The target is a response regulator receiver domain protein from Cyanophyceae. Its binding site spans helices and neighbouring loops, where nonpolar side chains lie among acidic ones.

Target sequence: MAIKTILLIDDEPTIRELVQICLHDLVGWNVATANSAQAGLKQLEIVHPDLILLDVLMPGMDMTSFLYRLHDNHSLRTIPVILLSVIADCFTSQQIQHLGVVGAIAKPFNPLTLPDQIIHVLGWTLQPEYQLSF

Starting minibinder, 91 residues: PTPSERVKKKANEFYELSMKQNEPEMYKTQDEFTKFALDEIKDNPDLTGRQVKHLYVGIKLFKLFVRWIINVRKTFKYLEKNYGFKFKGYN

Predicted structure:
């Protein structure tokens, strides 16, 4: 069984706690968090996640610069990025493709379905024991 | 339907309802969901430890969701005031 590791980059403490519970306690994934783009880059030196969830409306966030740094790094460019943002619905499919991210999830989101939304975007599967939980 | 299915269905109904409620109404809905989930645990002794844990996690998630919606509404008002964004469906 391959346990997924998610890096959440979001400056809002309530979101960091909510996403950790949603993904760890409901579906058994490991969740690392960072409260800034710079902290996220430092976490990537320690953790090689299977997915980055990225908030684009954080203080000091330059989304284009952050994504460029990921794509410029050979070992990091293969990690999928999903945007998690209050402005997620403002991105067209063309903009999503241009940014090199795999999708966007709007805030607010339903905590019970967040894992399903990630699975749908990425084509992941859950182990049978988690398929009947929240 | 199983207890987990009943609680999941009720939680989704209450998430959707809470999005339309004011703050006092959201806390009342939170209390109602908590009672519903605890009653499912009490009334169904055949639940496994994992199933019981997931029902308690559901209660915790709903409480965090309510706090989060309140904070998001403050953020939307800030963004509308200072940057001209428009967000539908928020007070």
């Amino acid at each position: 069984m391959a346990i997924k590791t998610i890096l959440l980059i979001d400056d809002e403490p309530t979101i960091r706690e909510l996403v950790q519970i949603c993904l760890h306690d409901l579906v058994g994934w490991n969740v690392a968090t960072a409260n800034s783009a710079q902290a996220g880059l430092k976490q990537l030196e320690i953790v090689h996640p299977d997915l980055i969830l990225l908030d684009v409306l954080m203080p000091g966030m330059d989304m284009t610069s952050f994504l460029y740094r990921l794509h410029d790094n050979h070992s990091l460019r293969t990690i999928p990025v999903i945007l998690l943002s209050v402005i997620a619905d403002c991105f067209t499919s063309q903009q999503i493709q241009h940014l090199g991210v795999v999708g966007a999830i709007a805030k607010p989101f339903n905590p019970l379905t967040l894992p399903d939304q990630i699975i749908h975007v990425l084509g992941w599967t859950l182990q049978p024991e988690y398929q009947l939980s929240f | 339907p199983t207890p987990s299915e009943r609680v999941k269905k009720k939680a989704n109904e209450f998430y959707e309802l809470s999005m339309k409620q004011n703050e006092p109404e959201m806390y009342k809905t939170q209390d109602e969901f908590t009672k519903f989930a605890l009653d499912e645990i009490k009334d169904n002794p055949d639940l496994t430890g994992r199933q019981v844990k997931h029902l308690y996690v559901g209660i915790k998630l709903f409480k965090l969701f309510v706090r989060w919606i309140i904070n998001v509404r403050k953020t939307f008002k800030y963004l509308e005031k200072n940057y001209g964004f428009k967000f539908k469906g928020y007070n």

The binder meets the site mainly through helices 1 and 3. Each trial mutates the working design, the best binder so far. All structures and effects described here are computed predictions, plausible but not verified by measurement.

## Trial 1: Position 68

What does W68Q do in helix 3? The variant is expected to be a much stronger binder. Glutamine gives up tryptophan's contacts with target T14 and K107, keeps I15, P108 and F109, and adds L18. It also hydrogen-bonds to the target's F109 backbone, which suggests that a polar partner suits this spot better than aromatic bulk. W68Q enters the working design.

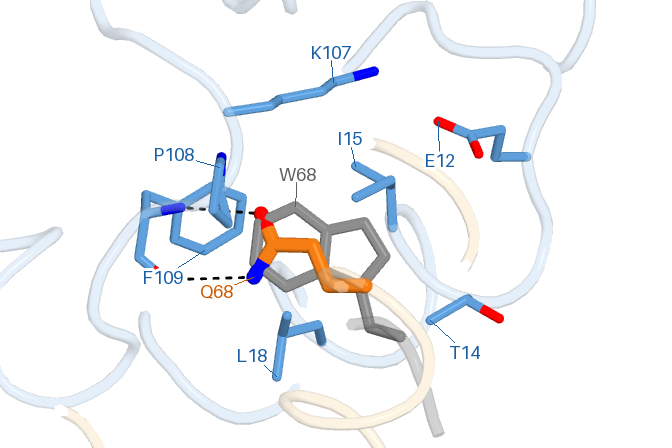
W68Q beside target I15, L18, P108 and F109, with the old side chain gray, the new one orange and target residues blue. Here and below, any dashes link polar atoms that lie close in one sampled model; the text counts only contacts that most of the models share.

## Trial 2: Positions 64, 71 and 76

How does L64A+N71V+F76D fare? The predicted effect is negative. Along helix 3, alanine loses target E17 and aspartate only grazes target V86, although valine settles against target E12 and T14. Lost packing may be the cost, but no mutation can be singled out.

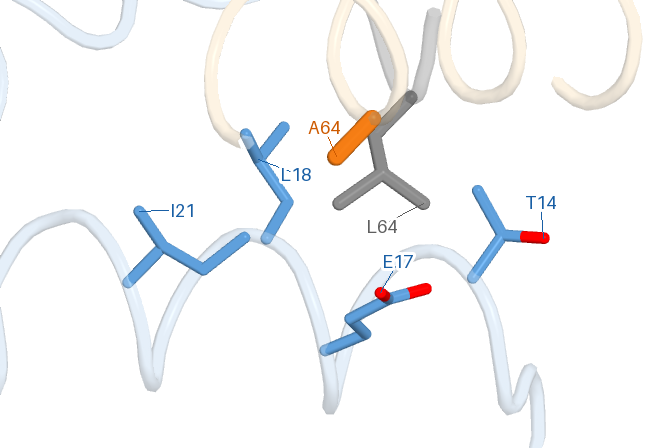
L64A near target E17 and L18.

## Trial 3: Positions 64, 68 and 71

What about L64Y+Q68L+N71R? A much weaker binder is expected. Tyrosine hydrogen-bonds to target E17 and arginine forms a salt bridge with target E12. However, leucine's side chain cannot bond to the target's F109 backbone, and binder K60 loses its salt bridge to E17. These losses may outweigh the gains.

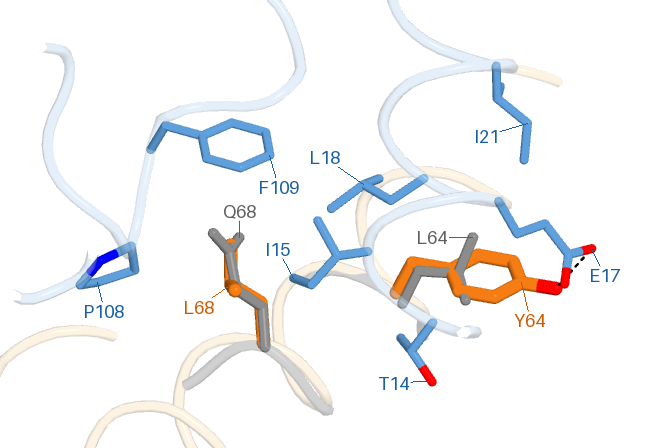
Q68L and L64Y among target E17, L18 and F109.

## Trial 4: Position 64

What happens with L64E alone? The predicted effect is strongly negative. Glutamate still lies against target E17 and L18, but brings a negative charge close to E17. Repulsion is the likely cause, so binder L64 stays.

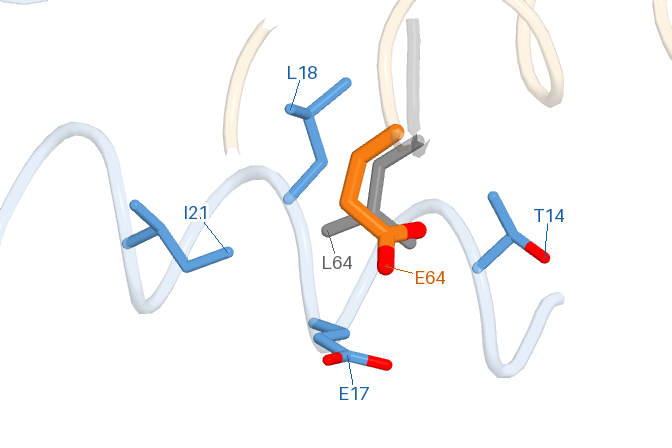
L64E facing target E17 and L18.

## Trial 5: Position 55

Does L55P matter? Yes, it is expected to give a weaker binder. Neither residue makes steady contact with the target here, so the likelier explanation is internal: proline lacks a backbone amide hydrogen and may distort helix 3.

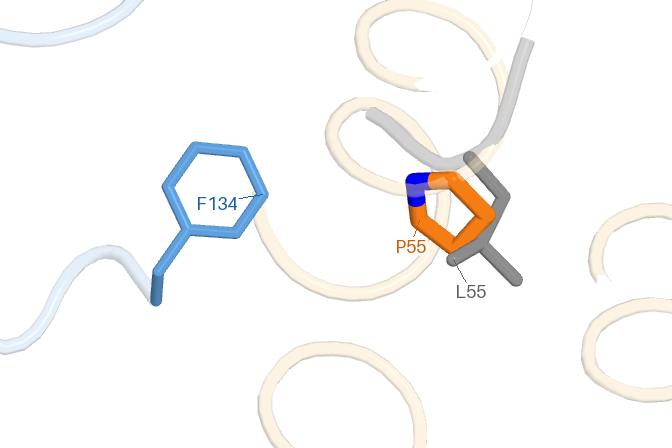
L55P with target F134.

## Trial 6: Position 61

How does helix 3 take L61Y? The variant is expected to be a far weaker binder. Leucine rests against target I21, P111 and F134, of which tyrosine keeps only I21 while hydrogen-bonding to D25. That bond apparently cannot replace a compact nonpolar fit.

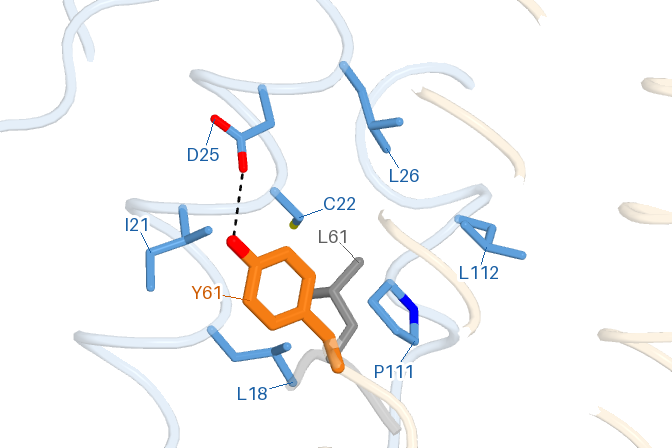
L61Y among target I21, D25 and P111.

## Trial 7: Positions 4, 8 and 15

What does S4T+K8A+Y15M do in helix 1? The predicted effect is neutral. Threonine drops serine's hydrogen bond to the target's F134 backbone, alanine still touches F134, and methionine trades target N110 for L112. The interface seems to absorb these shifts, and the working design is unchanged.

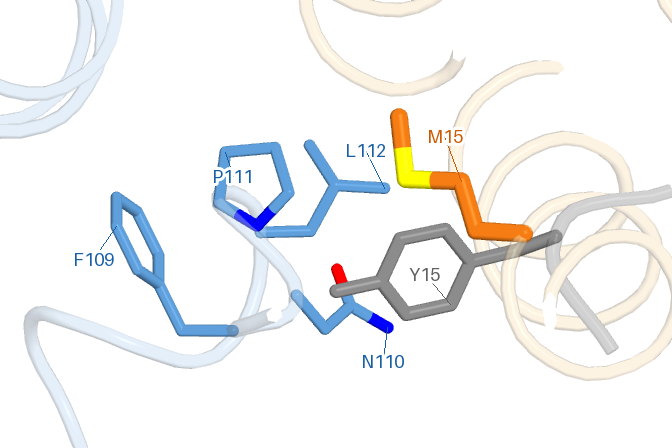
Y15M beside target N110, P111 and L112.

## Trial 8: Position 12

Does N12L make a difference? Predicted binding stays about the same. In helix 1, a hydrogen bond to target N110 gives way to nonpolar contact with target L112, perhaps an even exchange. Binder N12 remains.

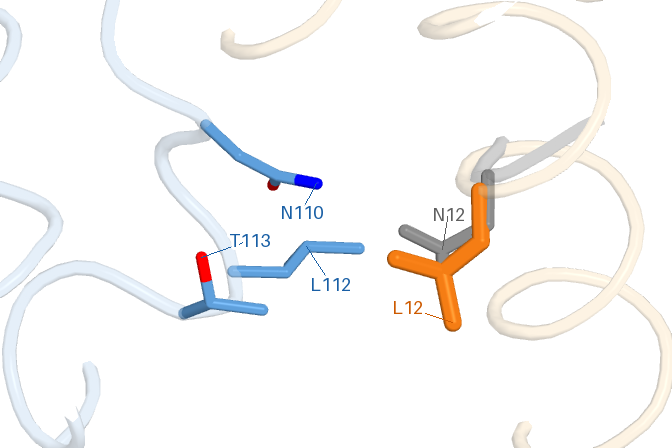
N12L near target N110 and L112.

## Trial 9: Position 72

What follows from V72M? Its predicted effect is negative. This helix 3 residue keeps target V86 and P108 but loses K107. Although contacts appear elsewhere, the longer side chain may fit awkwardly against these target loops, and valine is retained.

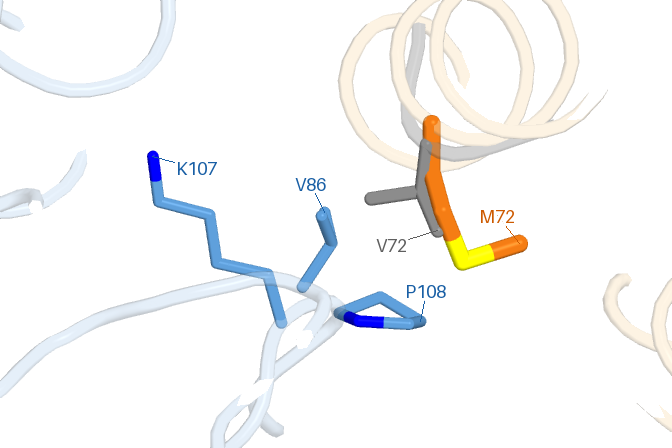
V72M against target V86, K107 and P108.

## Trial 10: Positions 11, 57 and 76

How does A11F+V57T+F76M compare? It is expected to be a stronger binder. In helix 1, alanine hardly reaches the target, whereas phenylalanine lies against target P111 and L112. In helix 3, position 57 remains marginal and methionine keeps target V86. The ring's added nonpolar contact plausibly helps, though this trial does not isolate it. All three mutations join the working design.

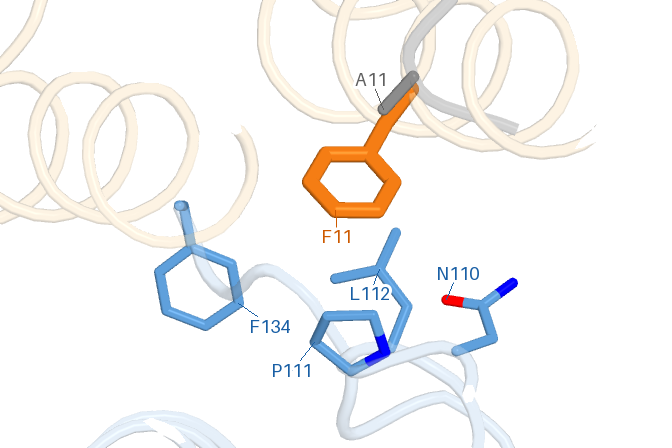
A11F beside target P111, L112 and F134.

## Trial 11: Position 65

What does F65L change? The predicted effect is positive. Leucine keeps this helix 3 position's contact with target P111. Meanwhile, binder Y15 gains a hydrogen bond to the target's P108 backbone and contact with F109, and binder I69 reaches P108. The smaller side chain may let its neighbours settle onto the loop. F65L is carried forward.

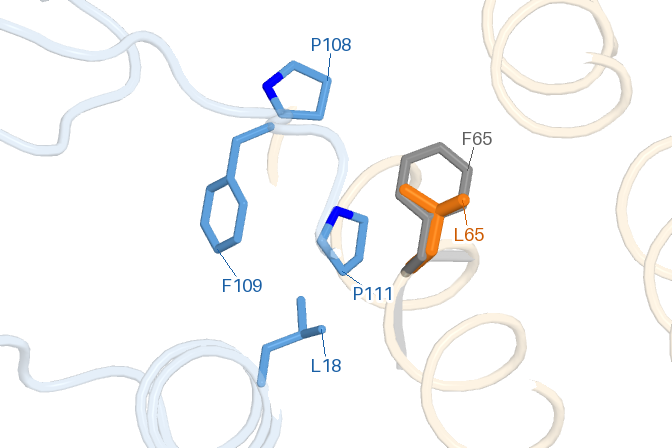
F65L near target P108, F109 and P111.

## Trial 12: Position 67

Is the design sensitive to R67T? Little change in binding is expected. Threonine touches target T14 from helix 3 just as arginine does, suggesting that neither length nor charge is essential here. The working design keeps R67.

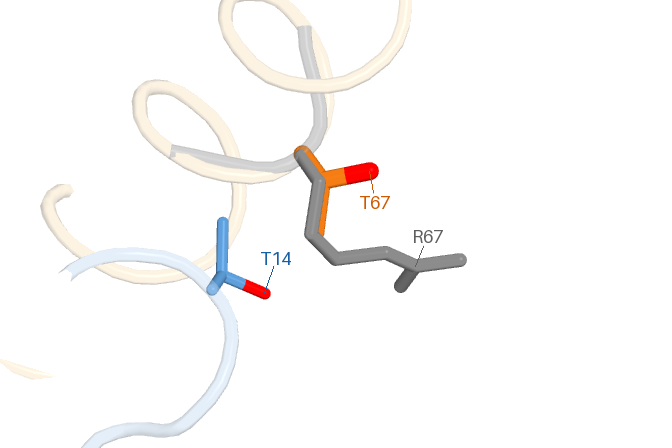
R67T next to target T14.

## Trial 13: Position 11

What comes of F11L? A weaker binder is expected. Leucine holds target L112 but loses P111, and new contacts by binder Y15 and K60 apparently do not compensate. This supports a role for the broad ring that spans both target residues.

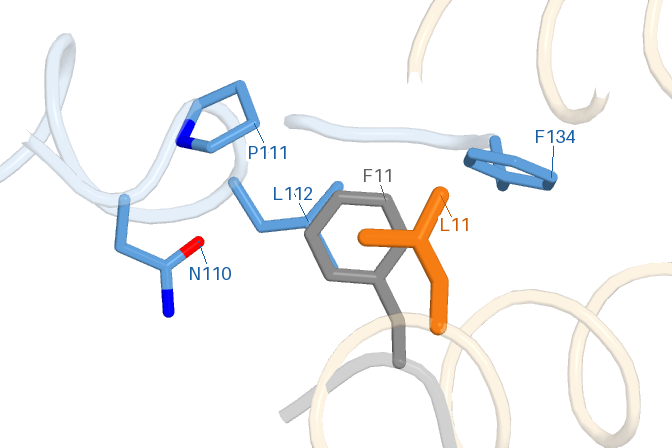
F11L facing target P111 and L112.

## Trial 14: Positions 11, 68 and 69

How does F11K+Q68M+I69L perform? The predicted effect is large and negative. The variant cannot be placed reliably on the target, so its contacts are unknown. Removing both the ring against target P111 and L112 and the amide bonded to target F109 could be responsible.

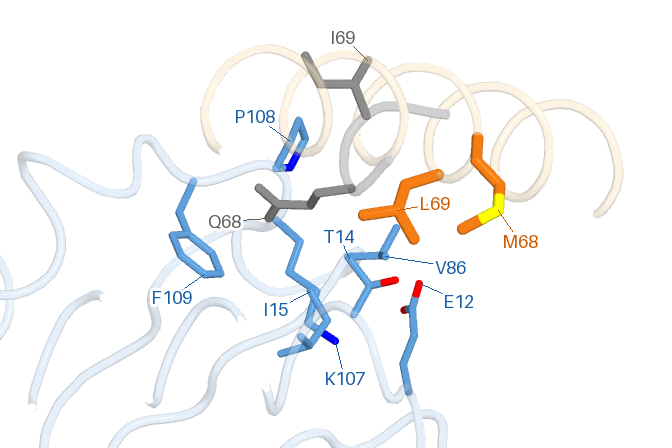
Q68M and I69L laid onto the working design's pose, near target I15, P108 and F109.

## Trial 15: Position 72

And V72S? The predicted effect is roughly neutral, and valine stays. Serine keeps target P108 while losing V86 and K107. Losing K107 is therefore unlikely to explain the V72M result by itself, and extra bulk is the better guess.

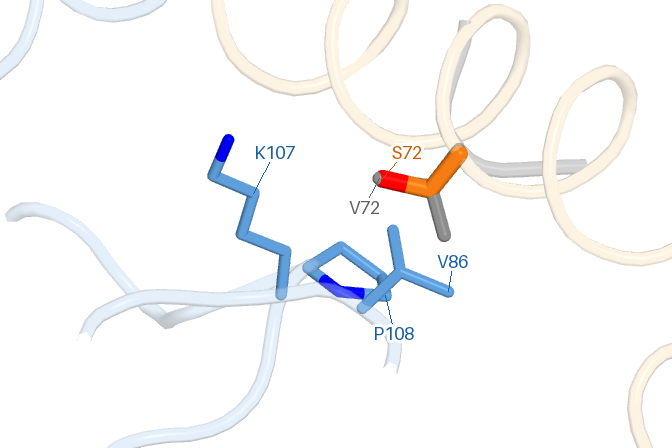
V72S with target V86, K107 and P108.

## Trial 16: Positions 15, 54 and 90

Where does Y15M+H54M+Y90K lead? It is expected to bind about as well as the working design, and is not adopted. Binder M15 keeps target N110 but loses F109 and the P108 hydrogen bond, while K90, in a binder loop, lets go of P108. Binder M54 in helix 3 gains firmer contact with target F134. The losses may be minor or offset by that gain.

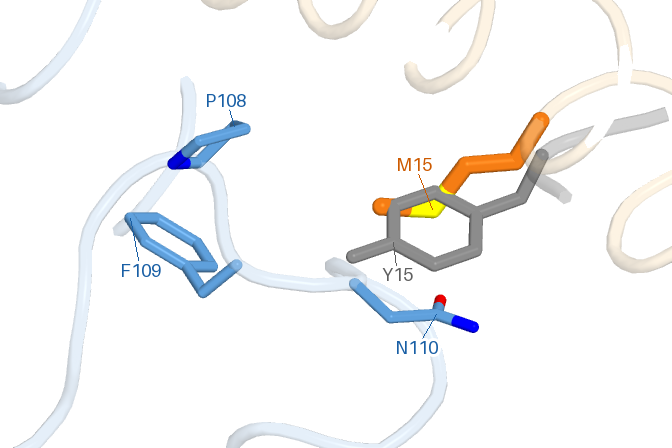
Y15M beside target P108, F109 and N110.

## What this target wants

The best design carries W68Q+A11F+V57T+F76M+F65L and is expected to be a much stronger binder than the start.

Its sequence: PTPSERVKKKFNEFYELSMKQNEPEMYKTQDEFTKFALDEIKDNPDLTGRQVKHLYTGIKLFKLLVRQIINVRKTMKYLEKNYGFKFKGYN

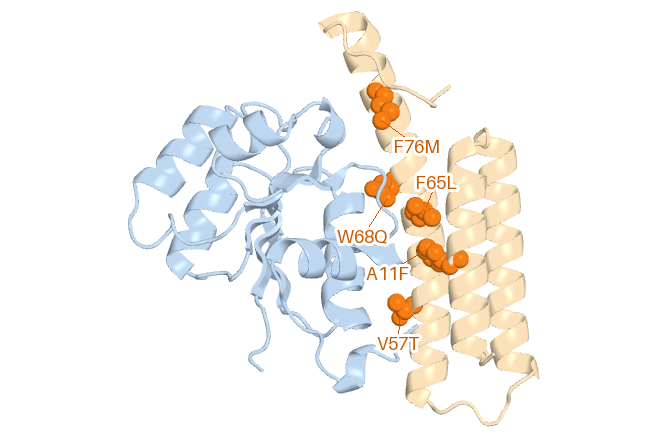
The final complex, with the target pale blue, the binder pale orange and side chains that differ from the start as orange spheres.

The predictions favor a binder that fits closely around target P108 to L112. The clearest preference is for glutamine at binder position 68, bonded to the target's F109 backbone. Phenylalanine is preferred to leucine at binder position 11, covering target P111 and L112, while the reverse holds at position 65. Leucines at binder positions 61 and 64 suit the target helix bearing E17, L18 and I21.

Binder positions 12 and 67 appear more forgiving, as does 15 in the combinations tried, and 72 accepts the small side chains of valine and serine. The predictions disfavor a binder with negative charge at 64 beside target E17, tyrosine at 61, tryptophan at 68, methionine at 72, or proline at 55 within helix 3.